# A minibinder against IP01982p, mutation by mutation

An arginine stood out on the first helix of the target, IP01982p from the melanogaster group, offering both a charge to pair with and a long stem to pack against. Beside it lay a largely hydrophobic surface of helix and strand, which the 91-residue binder covered with its second and third helices.

Target sequence: MASNTVQMTFDRLVQLPGVTGAILIDGNGVPVRTNLPANVARIYADRMRPLVILARSMVQDLENGDELSYVRLRTRRQETMVATENEHTIILIQDNRVLDESWRSSVASRRASAL

Starting binder: MSRREREEERERERLMKKLSKLIDEADAFINAGRFDEAGARSEEGAQLKQILVSEIPRPAFWRLFERFVEVDTKFLVRSIEKEKREGGEEQ

Predicted starting complex, target first:
Amino acid sequence: MASNTVQMTFDRLVQLPGVTGAILIDGNGVPVRTNLPANVARIYADRMRPLVILARSMVQDLENGDELSYVRLRTRRQETMVATENEHTIILIQDNRVLDESWRSSVASRRASAL
Amino acid sequence: MSRREREEERERERLMKKLSKLIDEADAFINAGRFDEAGARSEEGAQLKQILVSEIPRPAFWRLFERFVEVDTKFLVRSIEKEKREGGEEQ
């Protein structure tokens, strides 16, 4: 079982603004921590693994000595960030609209102040 | 621009710079293996992010958010790997 530090750090990622899901995946491709249902986490893990492998290969082919930091997939509804560190992979899923709604509220407040 | 508006803008800029510095310090401590010190910076940064997300309406926040996520992900993984090297005797 992981230490207090590992659990606290994972919880911080889950609590970041707009985050709806996080999945930590070990070197064997198995989700080992997540706030998502297990079947959903497995699907993400299985689908993202070949993507990351391809992206890593591409980075190395394009620039010798370079390393992939992360892959970011932005869709209409969400942004999925996939990062590898050593043998582990983290998948972080964020709802794009959370910050957009906060931004819209801030703009409306400034406009009201100017009147 | 009013005096109040200028003061609020300077305060937001100060908080953004503080968050950026905490992120950089956490990253440096992670790279040095000083995980307790990295954790303290990451925890303080998380509290600032909650304040700033409601105050900052723009792409600058997104770039800082991405940086923080990247650093916290590194911290998480390095903490796991450190625990594995120190033994499997954790209960």
């Amino acid at each position: 079982m992981a230490s207090n530090t590992v659990q606290m750090t994972f919880d911080r990622l889950v609590q970041l603004p707009g985050v709806t899901g996080a999945i930590l995946i070990d070197g064997n491709g198995v989700p080992v921590r997540t706030n998502l249902p297990a079947n959903v986490a497995r699907i993400y893990a299985d689908r993202m693994r070949p993507l990351v492998i391809l992206a890593r290969s591409m980075v190395q082919d394009l620039e010798n000595g370079d390393e992939l930091s992360y892959v970011r997939l932005r869709t209409r509804r969400q942004e999925t960030m996939v990062a590898t560190e050593n043998e582990h992979t983290i998948i972080l899923i964020q709802d794009n609209r959370v910050l957009d709604e906060s931004w819209r509220s801030s703009v409306a407040s400034r406009r009201a102040s100017a009147l | 621009m009013s005096r109040r508006e200028r003061e609020e803008e300077r305060e937001r800029e100060r908080l953004m710079k503080k968050l950026s510095k905490l992120i950089d310090e956490a990253d440096a401590f992670i790279n040095a293996g000083r995980f307790d010190e990295a954790g303290a910076r990451s925890e303080e940064g998380a509290q600032l992010k909650q304040i700033l997300v409601s105050e900052i309406p723009r792409p600058a926040f997104w770039r800082l958010f991405e940086r923080f996520v990247e650093v916290d992900t590194k911290f998480l993984v390095r903490s796991i790997e450190k625990e594995k090297r120190e033994g499997g005797e954790e209960q």

All structures and binding outcomes here were predicted by a model rather than measured. Each design was made from, and compared with, the current lead, initially the starting binder.

## Leu76→His/Val77→Met/Glu83→Gln

On binder helix 3, Leu76 nestled among target Val6, Thr9, Phe10 and Leu24, Val77 met Glu85 and His88, and Glu83 hydrogen-bonded to the Ser3 backbone. The design scored below the start. It had no reliable pose; burying a polar histidine was one possible cost.

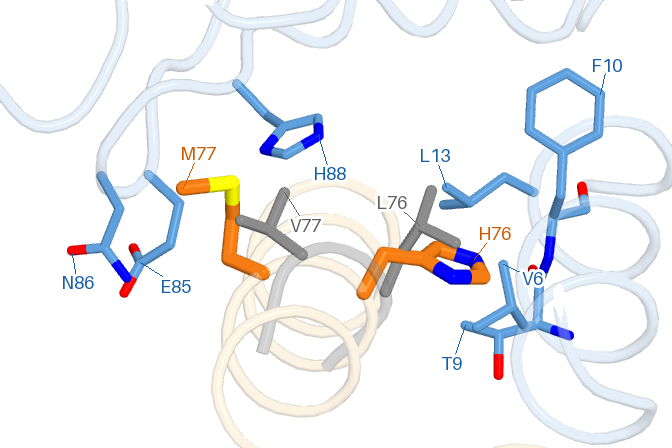
Leu76→His/Val77→Met overlaid on the earlier pose, with old side chains gray, new ones orange and target residues, including Phe10 and His88, blue. Only one of the repeated predictions is pictured each time, with dashes for its possible hydrogen bonds; only those that persist from model to model count as bonds in the text.

## Glu70→Gly/Val77→Arg/Ile80→Thr

Along the same helix, Glu70 touched target Tyr70, Val77 touched Glu85 and His88, and Ile80 touched Val6, Leu24 and His88. This combination scored far below the current lead. Its placement was uncertain, and either a helix-loosening glycine or lost hydrophobic packing could have contributed.

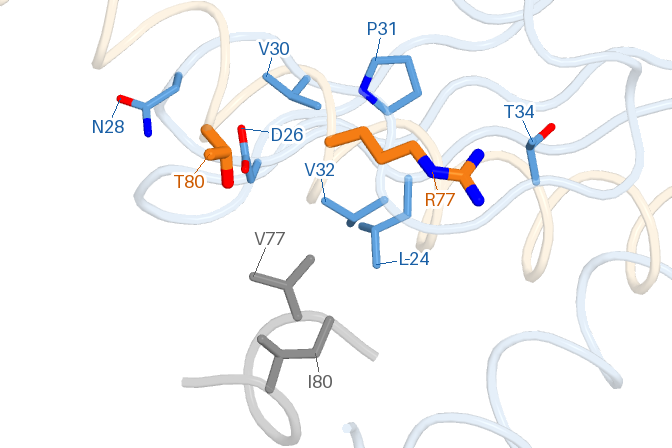
Val77→Arg/Ile80→Thr overlaid on the earlier pose, with target Leu24, Asp26 and Val32.

## Ser42→Phe/Phe65→Ala/Glu70→Lys

Ser42, on helix 2, rested against target Arg12, while on helix 3 Phe65 met target Leu16 and Gln94, and Glu70 met Tyr70. The design scored level with the current lead and was not kept. Phe42 still touched target Arg12, Ala65 made no lasting contact, and Lys70 grazed target Ser69. Gains and losses may have cancelled.

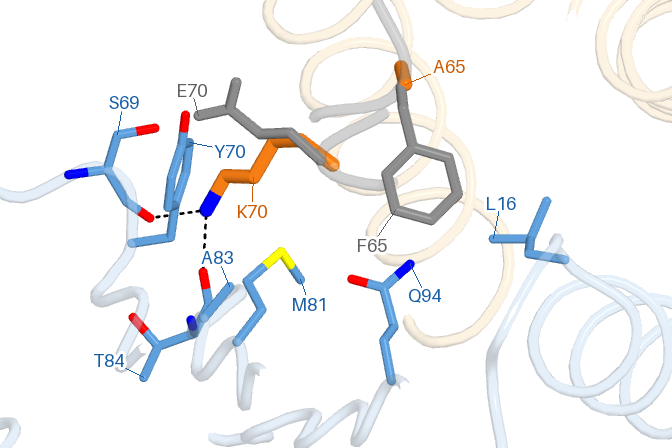
Phe65→Ala/Glu70→Lys with target Leu16, Ser69, Tyr70 and Gln94.

## Glu43→Asn/Glu66→Lys/Phe75→Lys

Glu43 on helix 2 and Glu66 on helix 3 formed salt bridges with target Arg12 and Arg72, respectively, and Phe75 covered target Thr5 and Thr9. The result scored below the current lead. No dependable pose emerged, perhaps because a more positive binder suited those arginines poorly.

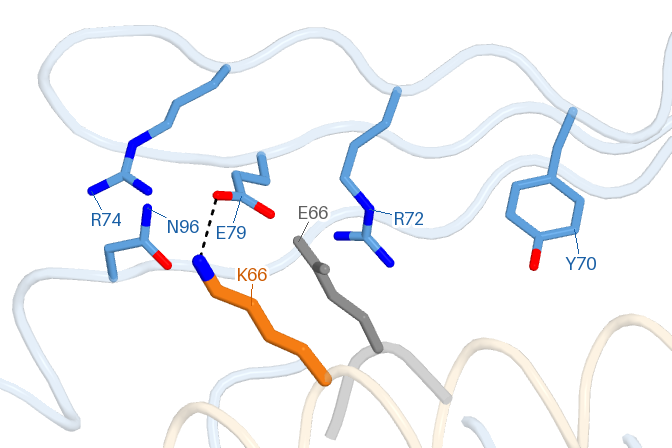
Glu66→Lys with target Tyr70, Arg72 and Arg74.

## Leu76→Val

Here Leu76 changed alone, in its seat among target Val6, Thr9, Phe10 and Leu24. Valine scored below leucine. The binder could not be placed confidently, but a shorter, β-branched side chain plausibly fitted this pocket less well.

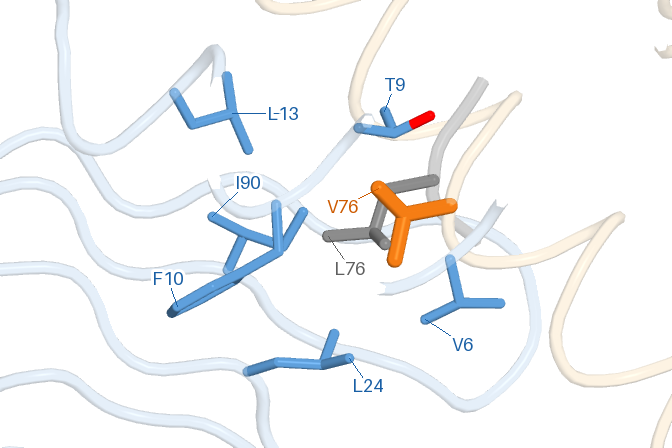
Leu76→Val with target Val6, Thr9, Phe10 and Leu24.

## Ile80→Met

One turn along, Ile80 lay against target Val6, Leu24 and His88. The design scored about the same, so isoleucine stayed. Methionine retained the Val6 and Leu24 contacts, suggesting some freedom in hydrophobic shape here.

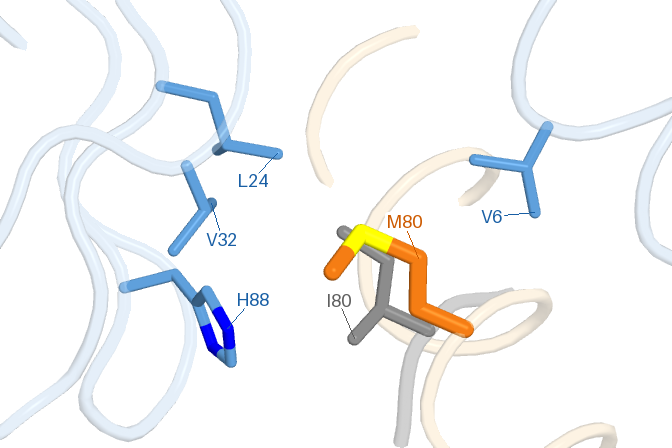
Ile80→Met with target Val6, Leu24 and His88.

## Phe75→Leu

The ring of Phe75, on helix 3, lay over target Thr5 and Thr9. This design scored far above the start and became the current lead. Leucine kept both contacts, while binder Asp36 gained a hydrogen bond to Thr5, and binder Phe68 and Asp72 picked up packing against target Arg12 and Thr9, respectively. The smaller side chain may have let the target helix settle closer, although Ile80 lost target Leu24 and His88.

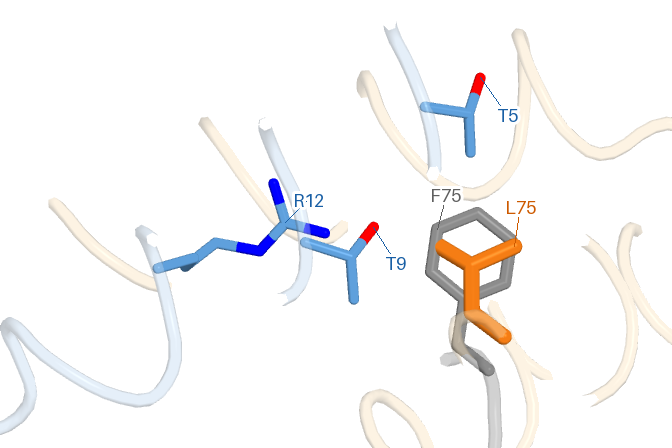
Phe75→Leu with target Thr5, Thr9 and Arg12.

## Ser42→Asn

On helix 2, Ser42 leaned on target Arg12. Asparagine scored below the current lead. It still touched the arginine, but Asp72 lost target Thr9 and Leu75 lost target Thr5, so the polar amide may have disturbed the neighbouring fit.

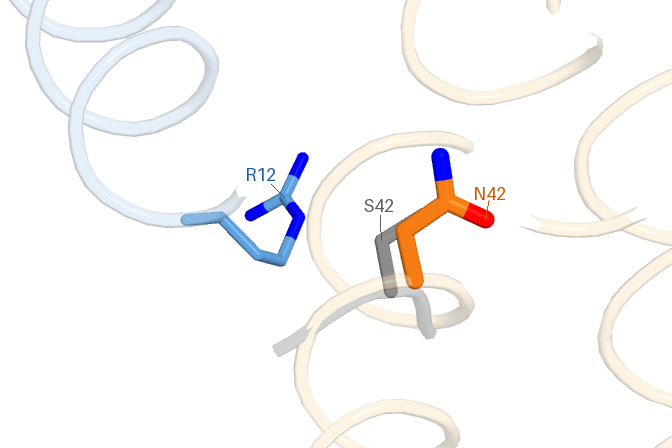
Ser42→Asn with target Arg12.

## Phe68→Pro/Lys74→Gly/Glu83→Arg

Within helix 3, Phe68 contacted target Arg12 and Leu16, Lys74 contacted Glu85, and Glu83 bonded to Ser3. Together the mutations scored far below the current lead. There was no trustworthy pose; proline and glycine probably destabilized the main contact helix.

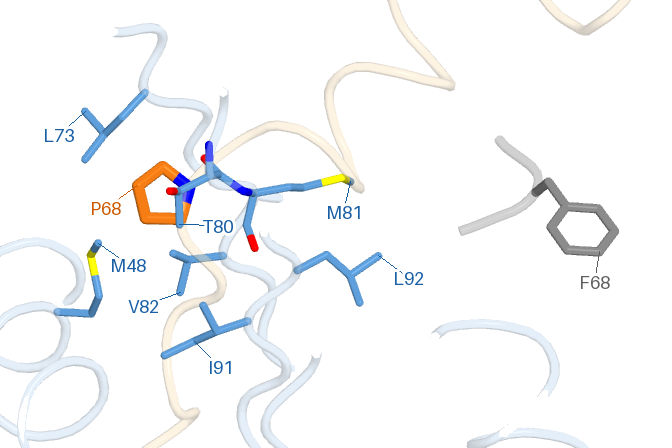
Phe68→Pro overlaid on the earlier pose, with target Met81, Val82 and Leu92.

## Ala46→Glu

Ala46 set its methyl group against target Arg12 from helix 2. The mutation scored below the current lead. Glutamate only brushed target Arg12 and Gln15 and formed no salt bridge, suggesting that close packing mattered more here than complementary charge.

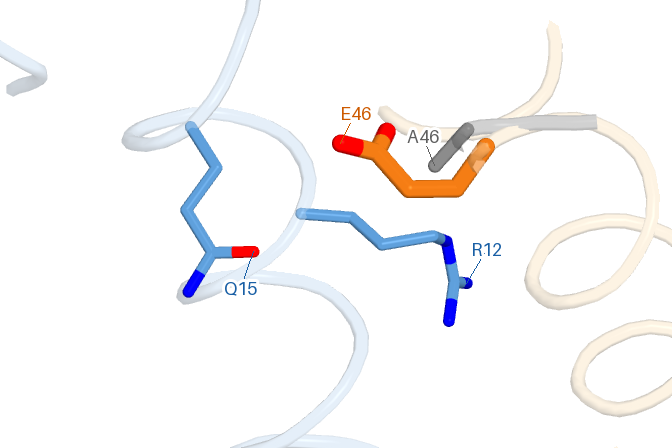
Ala46→Glu with target Arg12 and Gln15.

## Val69→Met

Midway along helix 3, Val69 sat on target strand residues Met81 and Leu92. Methionine scored below valine. It kept both partners and added target Leu16, while Glu66 lost its packing on target Tyr70. These contacts did not clearly explain the drop.

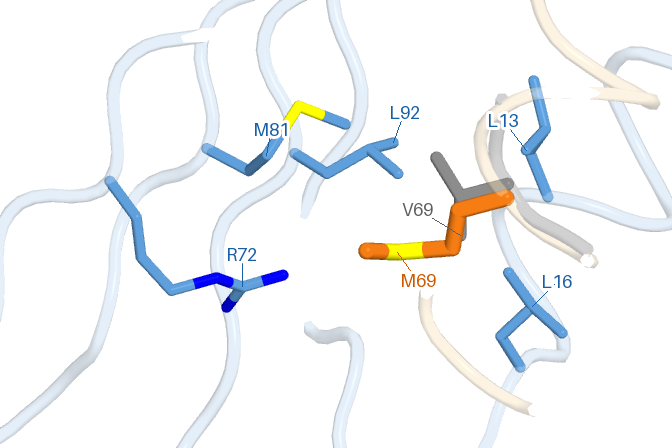
Val69→Met with target Leu16, Met81 and Leu92.

## Lys49→Leu

Lys49 reached from helix 2 to target Leu16. Leucine scored above lysine and joined Leu75 in the current lead. It packed against target Pro17, as binder Gln50 now did too. This nonpolar stretch of loop probably preferred an uncharged neighbour.

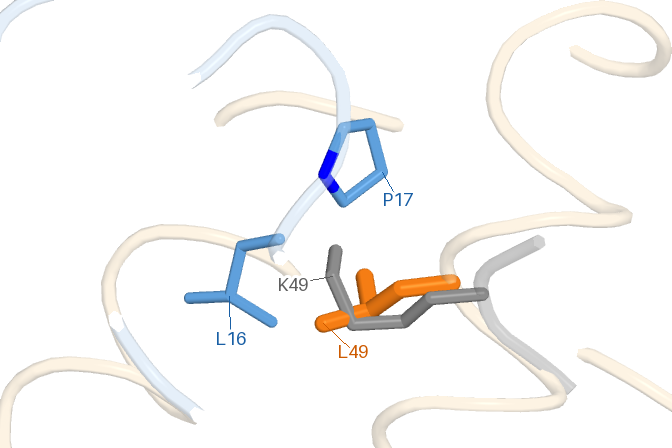
Lys49→Leu with target Leu16 and Pro17.

## Glu81→His

Late in helix 3, Glu81 hydrogen-bonded to target Asn86. The design scored on a par with the current lead and was set aside. Histidine merely skimmed target Asn86 and His88, so the hydrogen bond seemed dispensable.

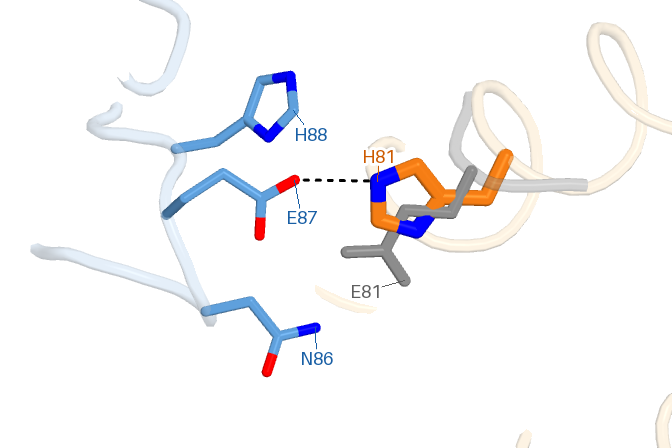
Glu81→His with target Asn86, Glu87 and His88.

## Val77→Tyr

A turn earlier, Val77 was tucked against target Glu85 and His88. Tyrosine scored far below the current lead. It hydrogen-bonded to the backbone of target Ala83, but the His88 contact vanished and binder Lys74 lost Glu85. The ring was probably too bulky, consistent with the earlier designs carrying methionine or arginine here.

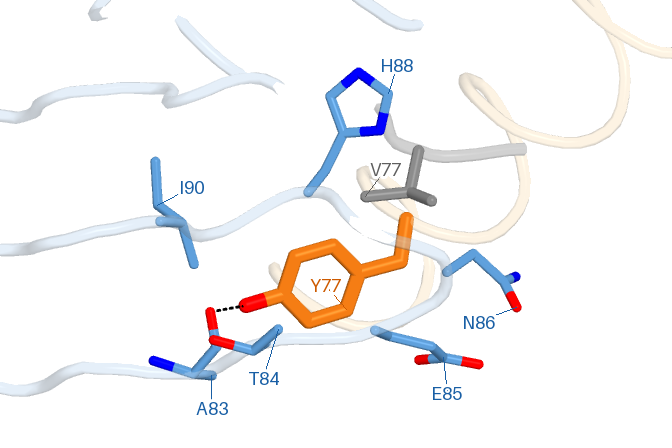
Val77→Tyr with target Ala83, Glu85 and His88.

## Asp72→Asn

Binder Asp72, on helix 3, formed a salt bridge with target Arg12. The amide scored about even with the acid, which was retained. Asparagine hydrogen-bonded to Arg12 and touched target Thr9 and Leu13, so a neutral polar partner apparently sufficed.

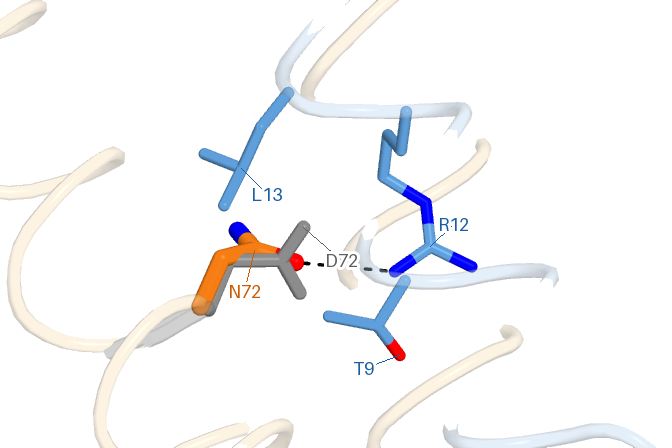
Asp72→Asn with target Thr9, Arg12 and Leu13.

## Phe68→Asp/Leu76→Tyr/Glu83→Ser

On helix 3, Phe68 touched target Arg12 and Leu16, Leu76 filled the pocket by target Phe10, and Glu83 met target Ala2 and Ser3. This design scored far below the current lead. Asp68 scarcely reached Leu16, Ser83 had no stable partner, and Tyr76 exchanged target Thr9 and Phe10 for Ile90. Poorer hydrophobic fit was a likely cause, though no single mutation could be blamed.

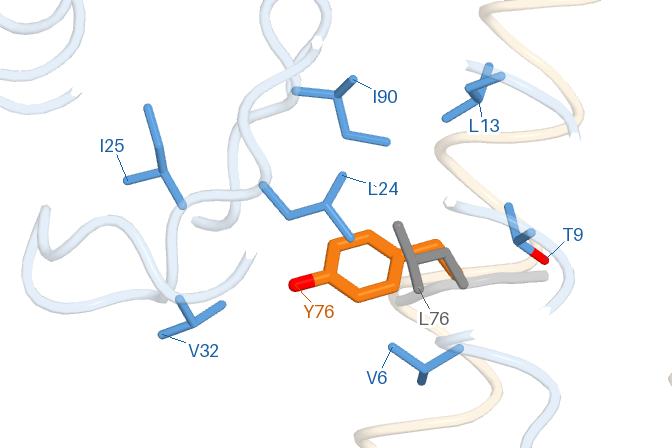
Leu76→Tyr with target Val6, Thr9, Leu24 and Ile90.

## Ser42→Ala/Trp62→Asp/Glu70→Leu

Ser42 touched target Arg12 from helix 2. On helix 3, Trp62 lay across target Arg72, Glu79, Gln94 and Leu99, while Glu70 only grazed target Ser69 and Tyr70. The design scored above the current lead and replaced it. Ala42 kept the Arg12 contact, Asp62 formed salt bridges with target Arg72 and Arg74 despite nearby Glu79, and Leu70 packed against target Tyr70 and Met81. Both charge pairing and hydrophobic packing may have helped, but the mutations were not separated.

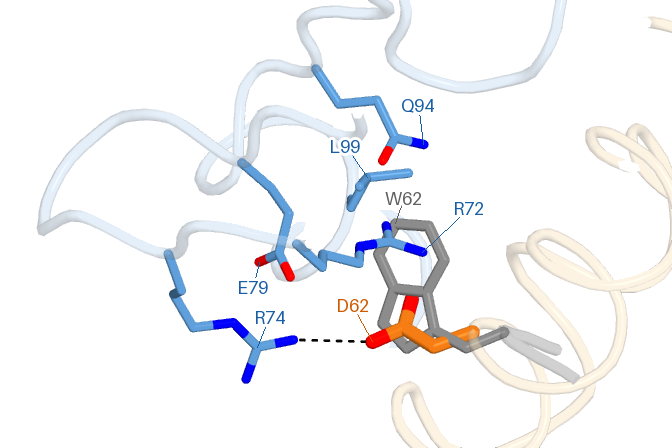
Trp62→Asp with target Arg72, Arg74 and Glu79.

## Ser42→Ala/Lys49→Leu/Trp62→Asp/Glu70→Leu/Phe75→Leu

The best design of the series carried these five mutations, scored far above the start and had a confidently predicted interface.

Final binder: MSRREREEERERERLMKKLSKLIDEADAFINAGRFDEAGARAEEGAQLLQILVSEIPRPAFDRLFERFVLVDTKLLVRSIEKEKREGGEEQ

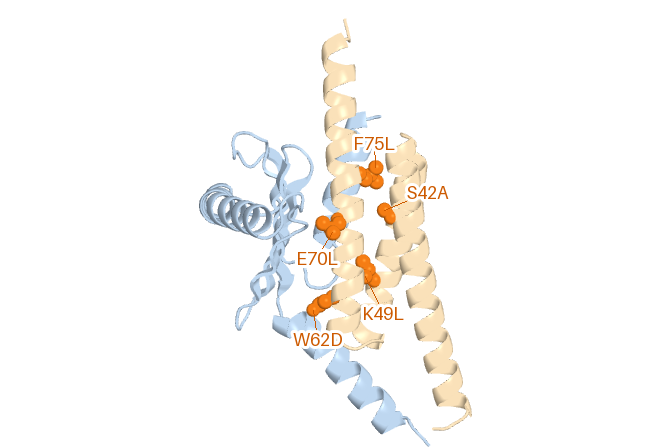
The whole final complex, with the target pale blue, the binder pale orange and side chains that differ from the start as orange spheres.

The predictions favored an unbroken helix 3 with closely fitted hydrophobic side chains: Leu76 in the pocket by target Phe10, leucine rather than phenylalanine at 75 over target Thr9, and compact valines at 69 and 77. On helix 2, they favored Leu49 against target Pro17.

Around target Arg12, the preferred arrangement had small residues at binder positions 42 and 46, with Glu43 and either aspartate or asparagine at 72 as polar partners. An acid at 62 facing target Arg72 and Arg74, and a leucine at 70, were supported only in combination with Ala42.

For predicted binding, the things to avoid were reshaping Leu76, enlarging Val69 or Val77, and placing asparagine at 42 or glutamate at 46. The combined mutations also argued, less directly, against proline or glycine in helix 3 and against removing Glu43 and Glu66, which faced the target's arginines.